User: The target is a winged helix-turn-helix transcriptional regulator from Methanobrevibacter.

Target sequence: MEEKLNKDEIWDLIGFIKISQTRYNTLKALEKDFLMPSEISRRTGIRTSQVSSALQKMKARGLVVCKNEHVRKGRIYMITEKGSMLLDMLDNNI

Starting nanobody, numbered sequentially along the chain: QVQLVETGGGLVQPGGSLRLSCTASGFTFSRYAMTWYRQAPGKQRELVAVINSDGSRTNYTDSVRGRFTISRDNTKNMVYLQMNSLKPEDTAVYYCNVGDDDSWGQGTQVTVSS

Co-folded model of the target and the binder:
Amino acid sequence: MEEKLNKDEIWDLIGFIKISQTRYNTLKALEKDFLMPSEISRRTGIRTSQVSSALQKMKARGLVVCKNEHVRKGRIYMITEKGSMLLDMLDNNI
Amino acid sequence: QVQLVETGGGLVQPGGSLRLSCTASGFTFSRYAMTWYRQAPGKQRELVAVINSDGSRTNYTDSVRGRFTISRDNTKNMVYLQMNSLKPEDTAVYYCNVGDDDSWGQGTQVTVSS
Repeated sequence: MEEKLNKDEIWDLIGFIKISQTRYNTLKALEKDFLMPSEISRRTGIRTSQVSSALQKMKARGLVVCKNEHVRKGRIYMITEKGSMLLDMLDNNI
Repeated sequence: QVQLVETGGGLVQPGGSLRLSCTASGFTFSRYAMTWYRQAPGKQRELVAVINSDGSRTNYTDSVRGRFTISRDNTKNMVYLQMNSLKPEDTAVYYCNVGDDDSWGQGTQVTVSS
């Protein structure tokens, strides 16, 4: 079942991302790619522990997913449609 | 609505090859990374391979690395899995999938048996 955002939910998510450069940079790294937390860390310069924390918080909000939840190492993350739409809105001034 | 149709499975002997295809529709295909999963009887569905949106980066689960190759054709909305040096443990139903989606196709059966 597809979940759709209303305006109040959209503004809450915009604030959730804007308050944290770590969350924005982590989400942006996944815009067109799949990445492990260590790869995001390397690309963004953010410590892997901070990246992992941001990923868990964003996953809880439906902005990213883990594609291999059952592994303990080498978890691969991708952006969701909701996350992609949010990035489009944040970057809409391009 | 996301639709994913997998084809190309079959029965092969160990050491054989198969090429799987996935036709995708209902979303902007070229915008998203794509994945292949497989599910063997009695096991959980597992990630096999992943490819980013423009095809420039790929990754594989360790058990298939060096034997399987994921690729995509964004002009045809297709993703592929070339499977070489097949082993009995590769026997499974194979599914393609897009990033965040709970939509799954029927999958395509691959059986590796002597």

Expert: Every structure and binding outcome discussed here is computed rather than measured.

User: Is methionine in place of the binder's Ser53 an upgrade over the starting design?

Expert: No, it's a large predicted downgrade. Ser53, in CDR2, makes two hydrogen bonds to the backbone of the target's Lys32, one from its own backbone. Methionine yields no reliable pose, perhaps because its long side chain cannot replace the hydroxyl or sit so close to that loop.

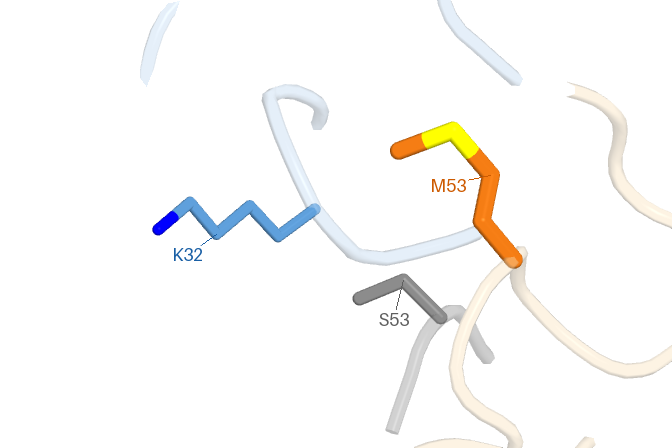
Methionine in place of Ser53 beside Lys32, with the old side chain gray, the new one orange and target residues blue. The close-ups each come from a single predicted structure, whose polar contacts are dashed; some don't hold up in repeat predictions, and the text doesn't count them.

User: Describe the change in predicted affinity resulting from asparagine in place of Arg31.

Expert: Predicted affinity falls sharply. This CDR1 arginine reaches a target helix, forming a salt bridge with Asp88 and a hydrogen bond to Ser84. Asparagine, shorter and neutral, cannot supply that charge pairing, which may be why the complex becomes uncertain.

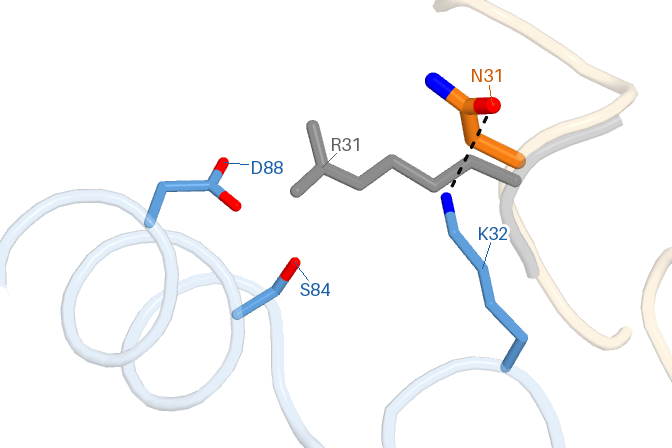
Asparagine in place of Arg31, with the target's Lys32, Ser84 and Asp88.

User: Is weaker binding predicted with serine in place of Asp100?

Expert: No; better binding is predicted. Asp100, in CDR3, has no consistent contact, and serine only grazes the target's Val65 and Lys67. Those contacts explain little, though shedding a negative charge near the target's Glu81 may help. This candidate becomes the running best.

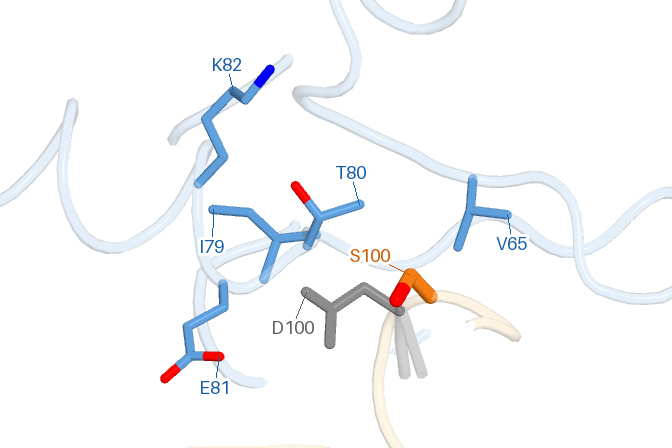
Serine in place of Asp100, with target residues including Val65 and Glu81.

User: Would glutamine in place of Gly99 make a stronger or a weaker candidate?

Expert: Weaker, by prediction. Gly99, in CDR3, hydrogen-bonds through its backbone to the target's Lys67. Glutamine keeps that bond, adds one to the target's Thr80 backbone and rests against Thr80 and Glu81. However, the binder's Tyr32 loses its packing on the target's Ser84, so the added side chain may disturb the surrounding fit.

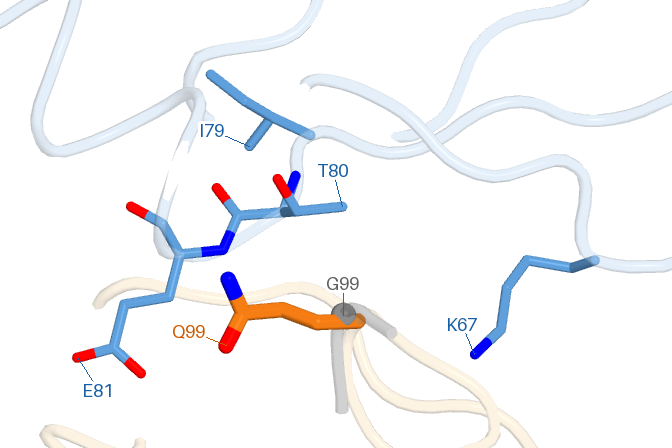
Glutamine in place of Gly99, with the target's Lys67, Ile79, Thr80 and Glu81.

User: Tell me whether aspartate in place of Gly99 gains or loses predicted affinity.

Expert: It loses a great deal of predicted affinity. Where glycine bonds to the target's Lys67, aspartate leaves no dependable pose. A nearby lysine might seem to invite an acid, but burying a carboxylate in a tight space is probably costly.

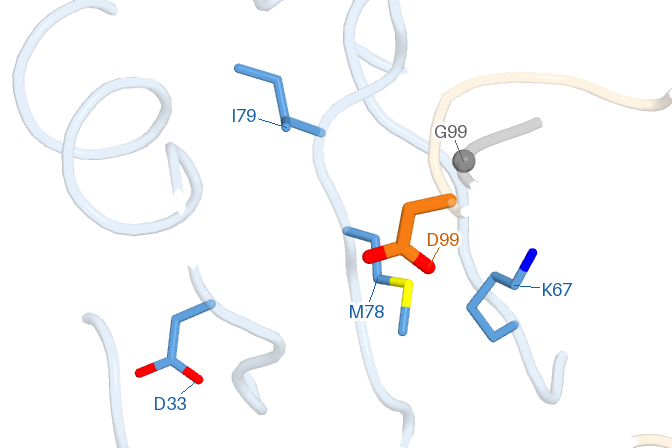
Aspartate in place of Gly99, laid onto the running best's pose near the target's Lys67, Met78 and Ile79.

User: Evaluate leucine in place of Gly99 against the running best.

Expert: It probably underperforms, according to the prediction. The backbone bond to the target's Lys67 survives and leucine adds packing on Glu81, so no lost contact explains the result. Glycine's small size or backbone freedom may be what matters.

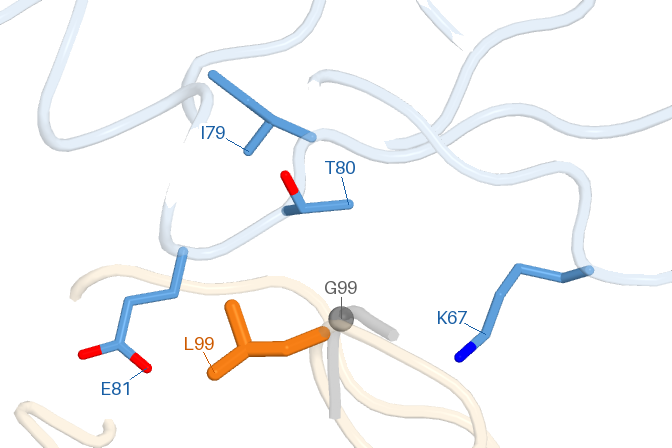
Leucine in place of Gly99, with the target's Lys67, Ile79, Thr80 and Glu81.

User: Is histidine in place of Arg57 an upgrade over the running best?

Expert: No, it's a steep predicted downgrade. Arg57, in CDR2, forms salt bridges with the target's Asp33 and Glu39, packs against Asp33 and Phe34, and hydrogen-bonds to the Phe34 backbone, despite the like charge of the target's Arg43 nearby. Histidine gives no trustworthy pose, plausibly because it is too short and mostly uncharged.

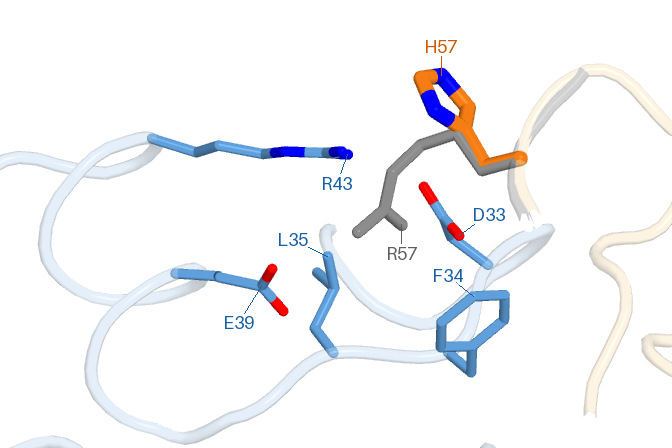
Histidine in place of Arg57, laid onto the running best's pose near the target's Asp33, Phe34, Glu39 and Arg43.

User: How does predicted affinity change with glutamate in place of Gly99?

Expert: Predicted affinity falls a long way. Glycine's backbone bond to the target's Lys67 gives way to an unresolved complex. Both acids fare worse here than glutamine or leucine, suggesting that negative charge, perhaps repelled by the target's Glu81, adds to the cost of having a side chain.

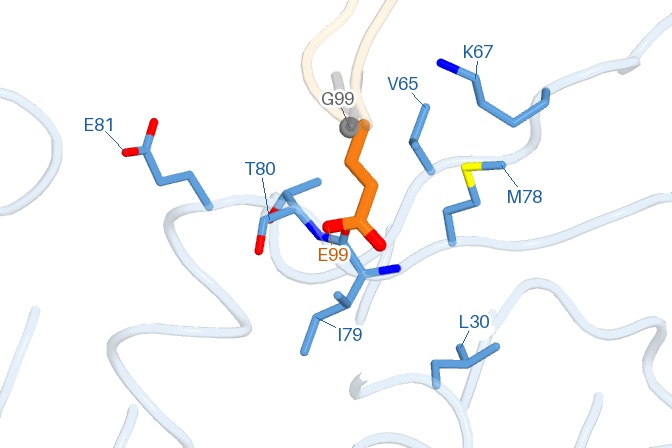
Glutamate in place of Gly99, laid onto the running best's pose near target residues including Lys67, Thr80 and Glu81.

User: Is weaker binding expected with tryptophan in place of Arg31?

Expert: Yes, much weaker binding is predicted. In the running best, Arg31 holds the target's Asp88 through a salt bridge. Tryptophan offers a broad ring but no charge, and no convincing pose emerges. Bulk apparently cannot stand in for the ion pair.

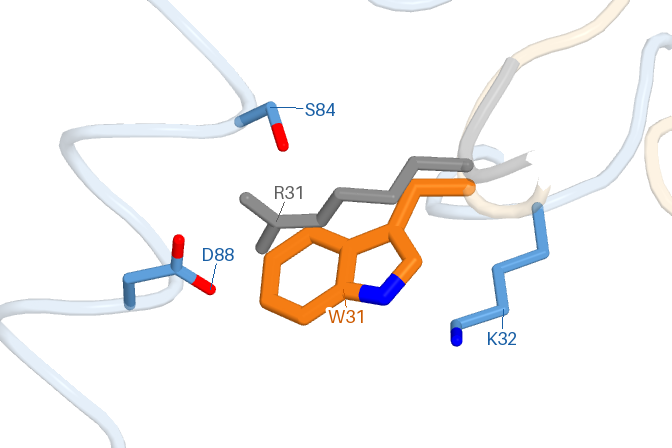
Tryptophan in place of Arg31, with the target's Lys32, Ser84 and Asp88.

User: Would serine in place of Arg31 make a stronger or a weaker candidate?

Expert: Far weaker, the prediction suggests. The salt bridge to the target's Asp88 disappears, and serine merely brushes the target's Glu31 and Lys32. The binder's Ser100 gains packing on Val65 and Thr80, while its Tyr32 stops packing on Ser84. Three quite different replacements all lack arginine's charge and reach, the likeliest common cause.

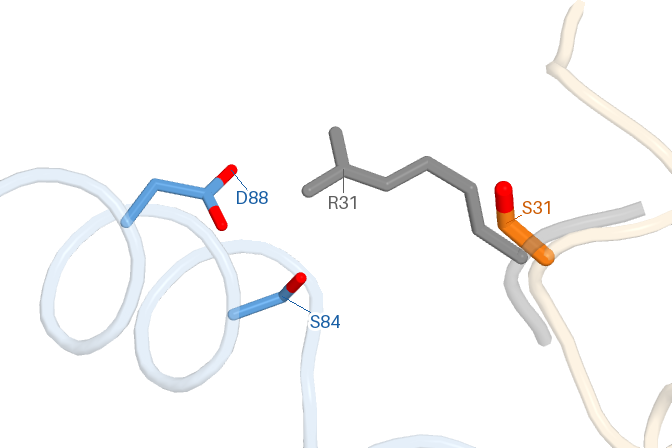
Serine in place of Arg31, with the target's Ser84 and Asp88.

User: Tell me whether glycine in place of Arg57 gains or loses predicted affinity.

Expert: It loses predicted affinity heavily. Without a side chain, nothing here can bridge the target's Asp33 and Glu39 or lie along Phe34, and the binder's placement becomes doubtful. Any relief from repulsion by the target's Arg43 appears too small to compensate.

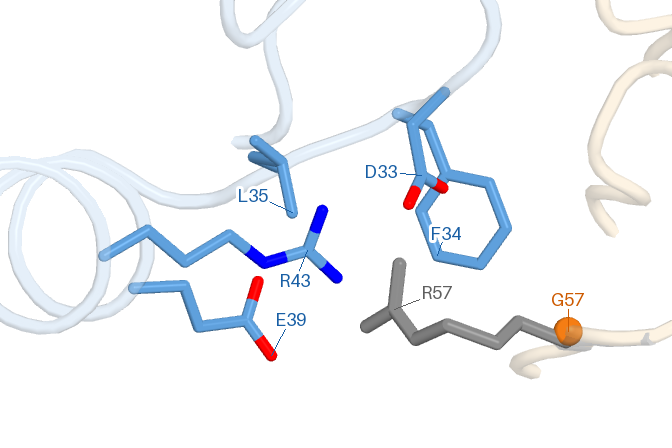
Glycine in place of Arg57, laid onto the running best's pose near the target's Asp33, Phe34, Glu39 and Arg43.

User: Evaluate arginine in place of Asn52 against the running best.

Expert: It is predicted to underperform by a wide margin. Asn52, in CDR2, nestles against the target's Asp33 and Phe34. Arginine could in principle pair with that aspartate, yet no reliable pose results. It may be too long for the space, and the binder's Arg57 already serves Asp33.

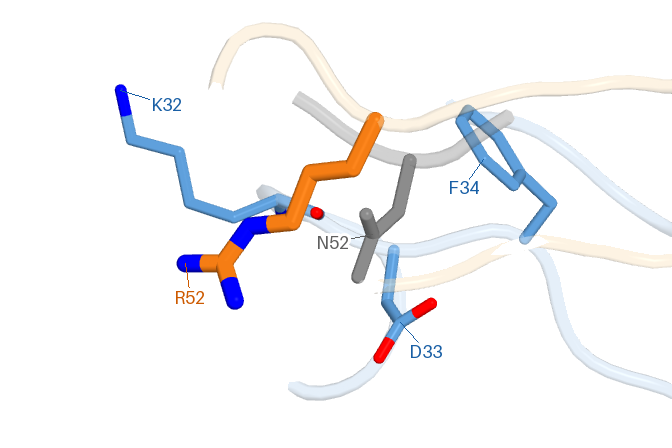
Arginine in place of Asn52, with the target's Lys32, Asp33 and Phe34.

User: Is glutamine in place of Arg57 an upgrade over the running best?

Expert: No, it's a major predicted downgrade. Glutamine can donate hydrogen bonds but cannot reproduce the salt bridges to the target's Asp33 and Glu39, and the pose is again uncertain. Together with histidine and glycine, this points to a need for a long, positive side chain.

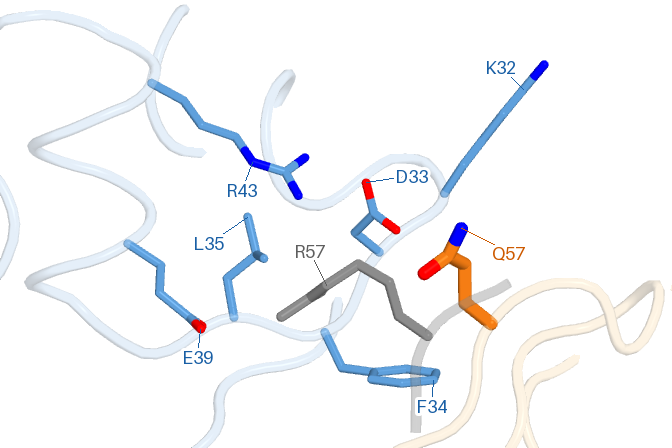
Glutamine in place of Arg57, with target residues including Asp33, Phe34, Glu39 and Arg43.

User: Describe the change in predicted affinity resulting from leucine in place of Ala33.

Expert: Predicted affinity falls steeply. The binder's Ala33, in CDR1, sits against Met78 on a target strand. Leucine suits methionine chemically, but produces no credible pose, suggesting that alanine's methyl already fills the available room.

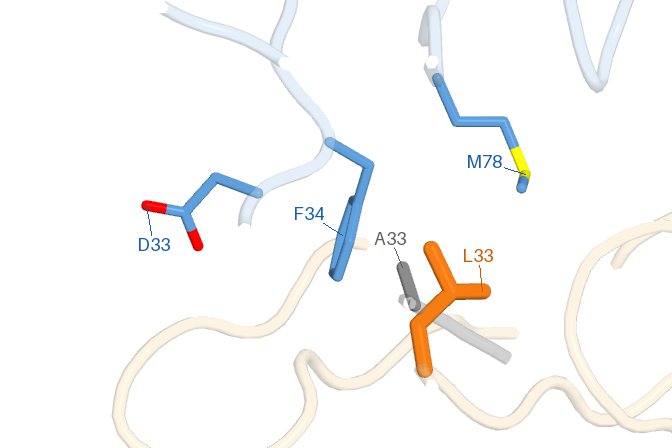
Leucine in place of Ala33, with the target's Asp33, Phe34 and Met78.

User: Is weaker binding predicted with tryptophan in place of Asn52?

Expert: Yes, far weaker binding is predicted. Asparagine's close fit against the target's Asp33 and Phe34 gives way to no settled arrangement. Tryptophan and arginine differ in chemistry but are both large, so crowding is the simplest inference.

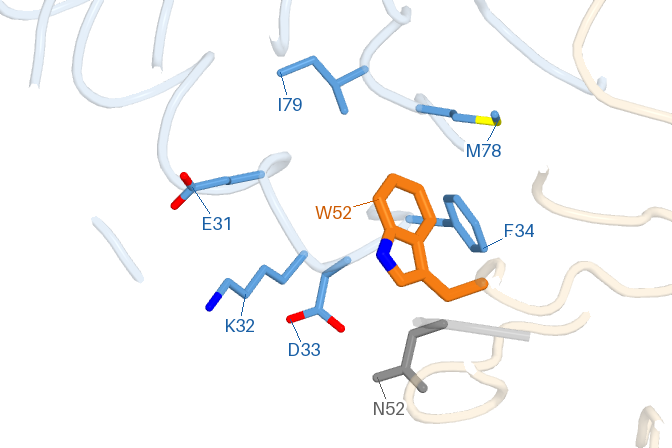
Tryptophan in place of Asn52, with target residues including Lys32, Asp33, Phe34 and Met78.

User: Would phenylalanine in place of Tyr32 make a stronger or a weaker candidate?

Expert: Stronger, by prediction. This CDR1 tyrosine packs against the target's Ser84 and hydrogen-bonds to it. Phenylalanine gives up the bond but contacts Ile79 and Glu81 as well as Ser84, and the binder's Val98 gains a backbone hydrogen bond to the target's Lys67. Losing the hydroxyl may let the ring settle more closely. The substitution joins Ser100 in the running best.

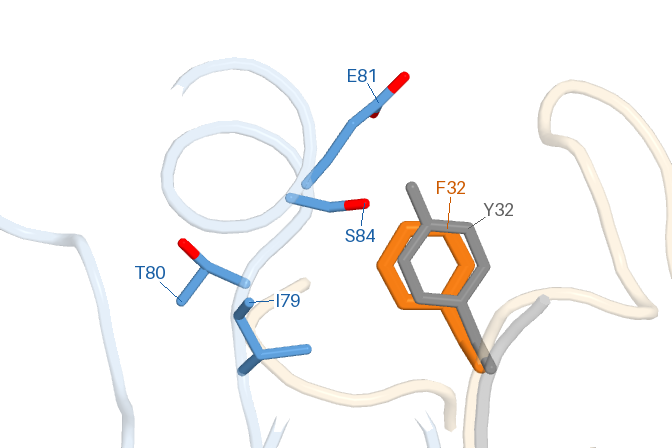
Phenylalanine in place of Tyr32, with the target's Ile79, Thr80, Glu81 and Ser84.

User: Tell me whether leucine in place of Ser53 gains or loses predicted affinity.

Expert: It loses predicted affinity. Leucine still touches the target's Lys32 but forfeits both hydrogen bonds to its backbone. The binder's Phe32 also loses contact with Ile79, and its Val98 no longer bonds to Lys67. As with methionine, a larger nonpolar side chain seems a poor trade for serine's close polar fit.

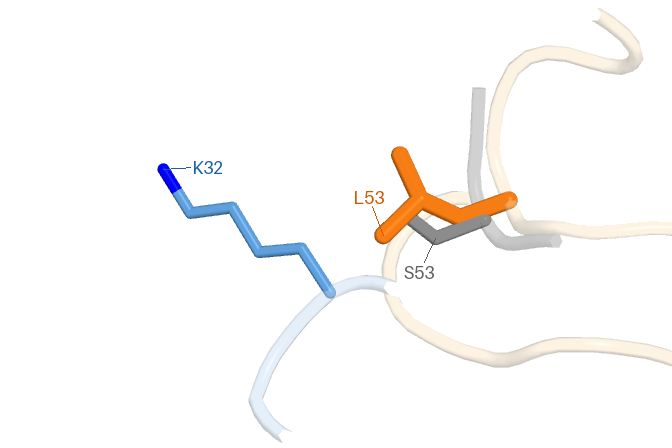
Leucine in place of Ser53, beside the target's Lys32.

User: Evaluate leucine in place of Thr58 against the running best.

Expert: It is predicted to roughly match it. Threonine and leucine at this CDR2 position both only skim the target's Phe34, so the side chain probably contributes little to the interface. The running best keeps Thr58.

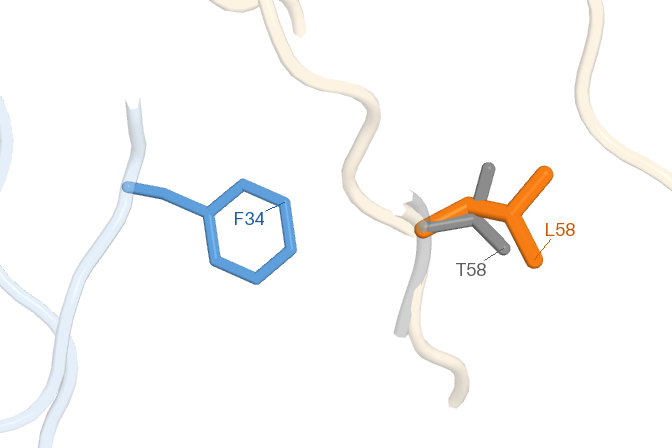
Leucine in place of Thr58, beside the target's Phe34.

User: Is leucine in place of Asp101 an upgrade over the running best?

Expert: Yes, it's a predicted upgrade. Asp101, in CDR3, has no lasting contact, whereas leucine packs against the target's Val65 and Lys67. Valine and the hydrocarbon stem of lysine make a plausible nonpolar seat. The gain comes despite the loss of two hydrogen bonds, from the binder's Arg31 to Ser84 and from its Val98 to Lys67. Leu101 is carried forward.

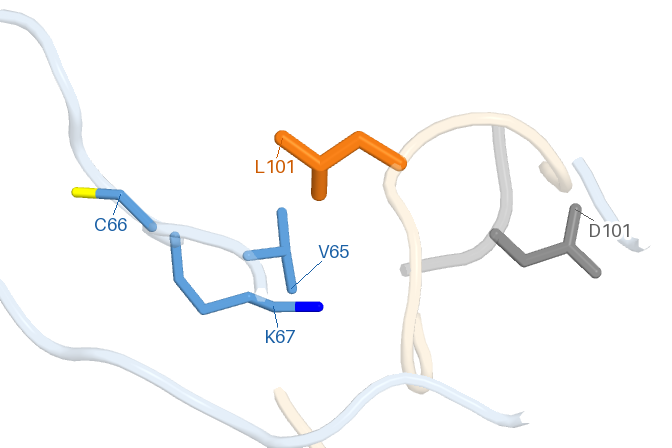
Leucine in place of Asp101, with the target's Val65, Cys66 and Lys67.

User: Which design is best overall?

Expert: The one combining Phe32, Ser100 and Leu101. It is predicted to bind far better than the starting nanobody, with a confidently modelled interface.

Its sequence: QVQLVETGGGLVQPGGSLRLSCTASGFTFSRFAMTWYRQAPGKQRELVAVINSDGSRTNYTDSVRGRFTISRDNTKNMVYLQMNSLKPEDTAVYYCNVGSLDSWGQGTQVTVSS

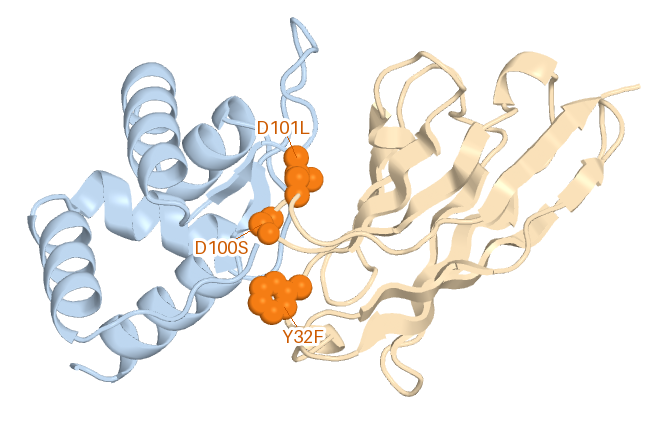
The whole final complex, with the target pale blue, the binder pale orange and side chains that differ from the start as orange spheres.

User: What does this target want from a binder?

Expert: The predictions favor two long, positive anchors: Arg31 for the target's Asp88, and Arg57 for its Asp33 and Glu39. They favor small residues where the fit looks close: Ala33 against the target's Met78, Asn52 against Asp33 and Phe34, Ser53 at the Lys32 backbone, and Gly99 beside Lys67. Nonpolar packing is favored from Phe32, on the target's Ile79, Glu81 and Ser84, and from Leu101, on Val65 and Lys67. Serine is preferred to aspartate at binder position 100, while position 58 appears tolerant.

The binder's Thr35, Tyr37, Leu47, Val50, Asn59 and Asn97 also contact the target, around Phe34, Lys67, Asn68 and Met78, but their preferences are untested.

The predictions argue against neutralizing either arginine anchor, enlarging binder positions 33, 52, 53 or 99, and placing acids at positions 99 to 101.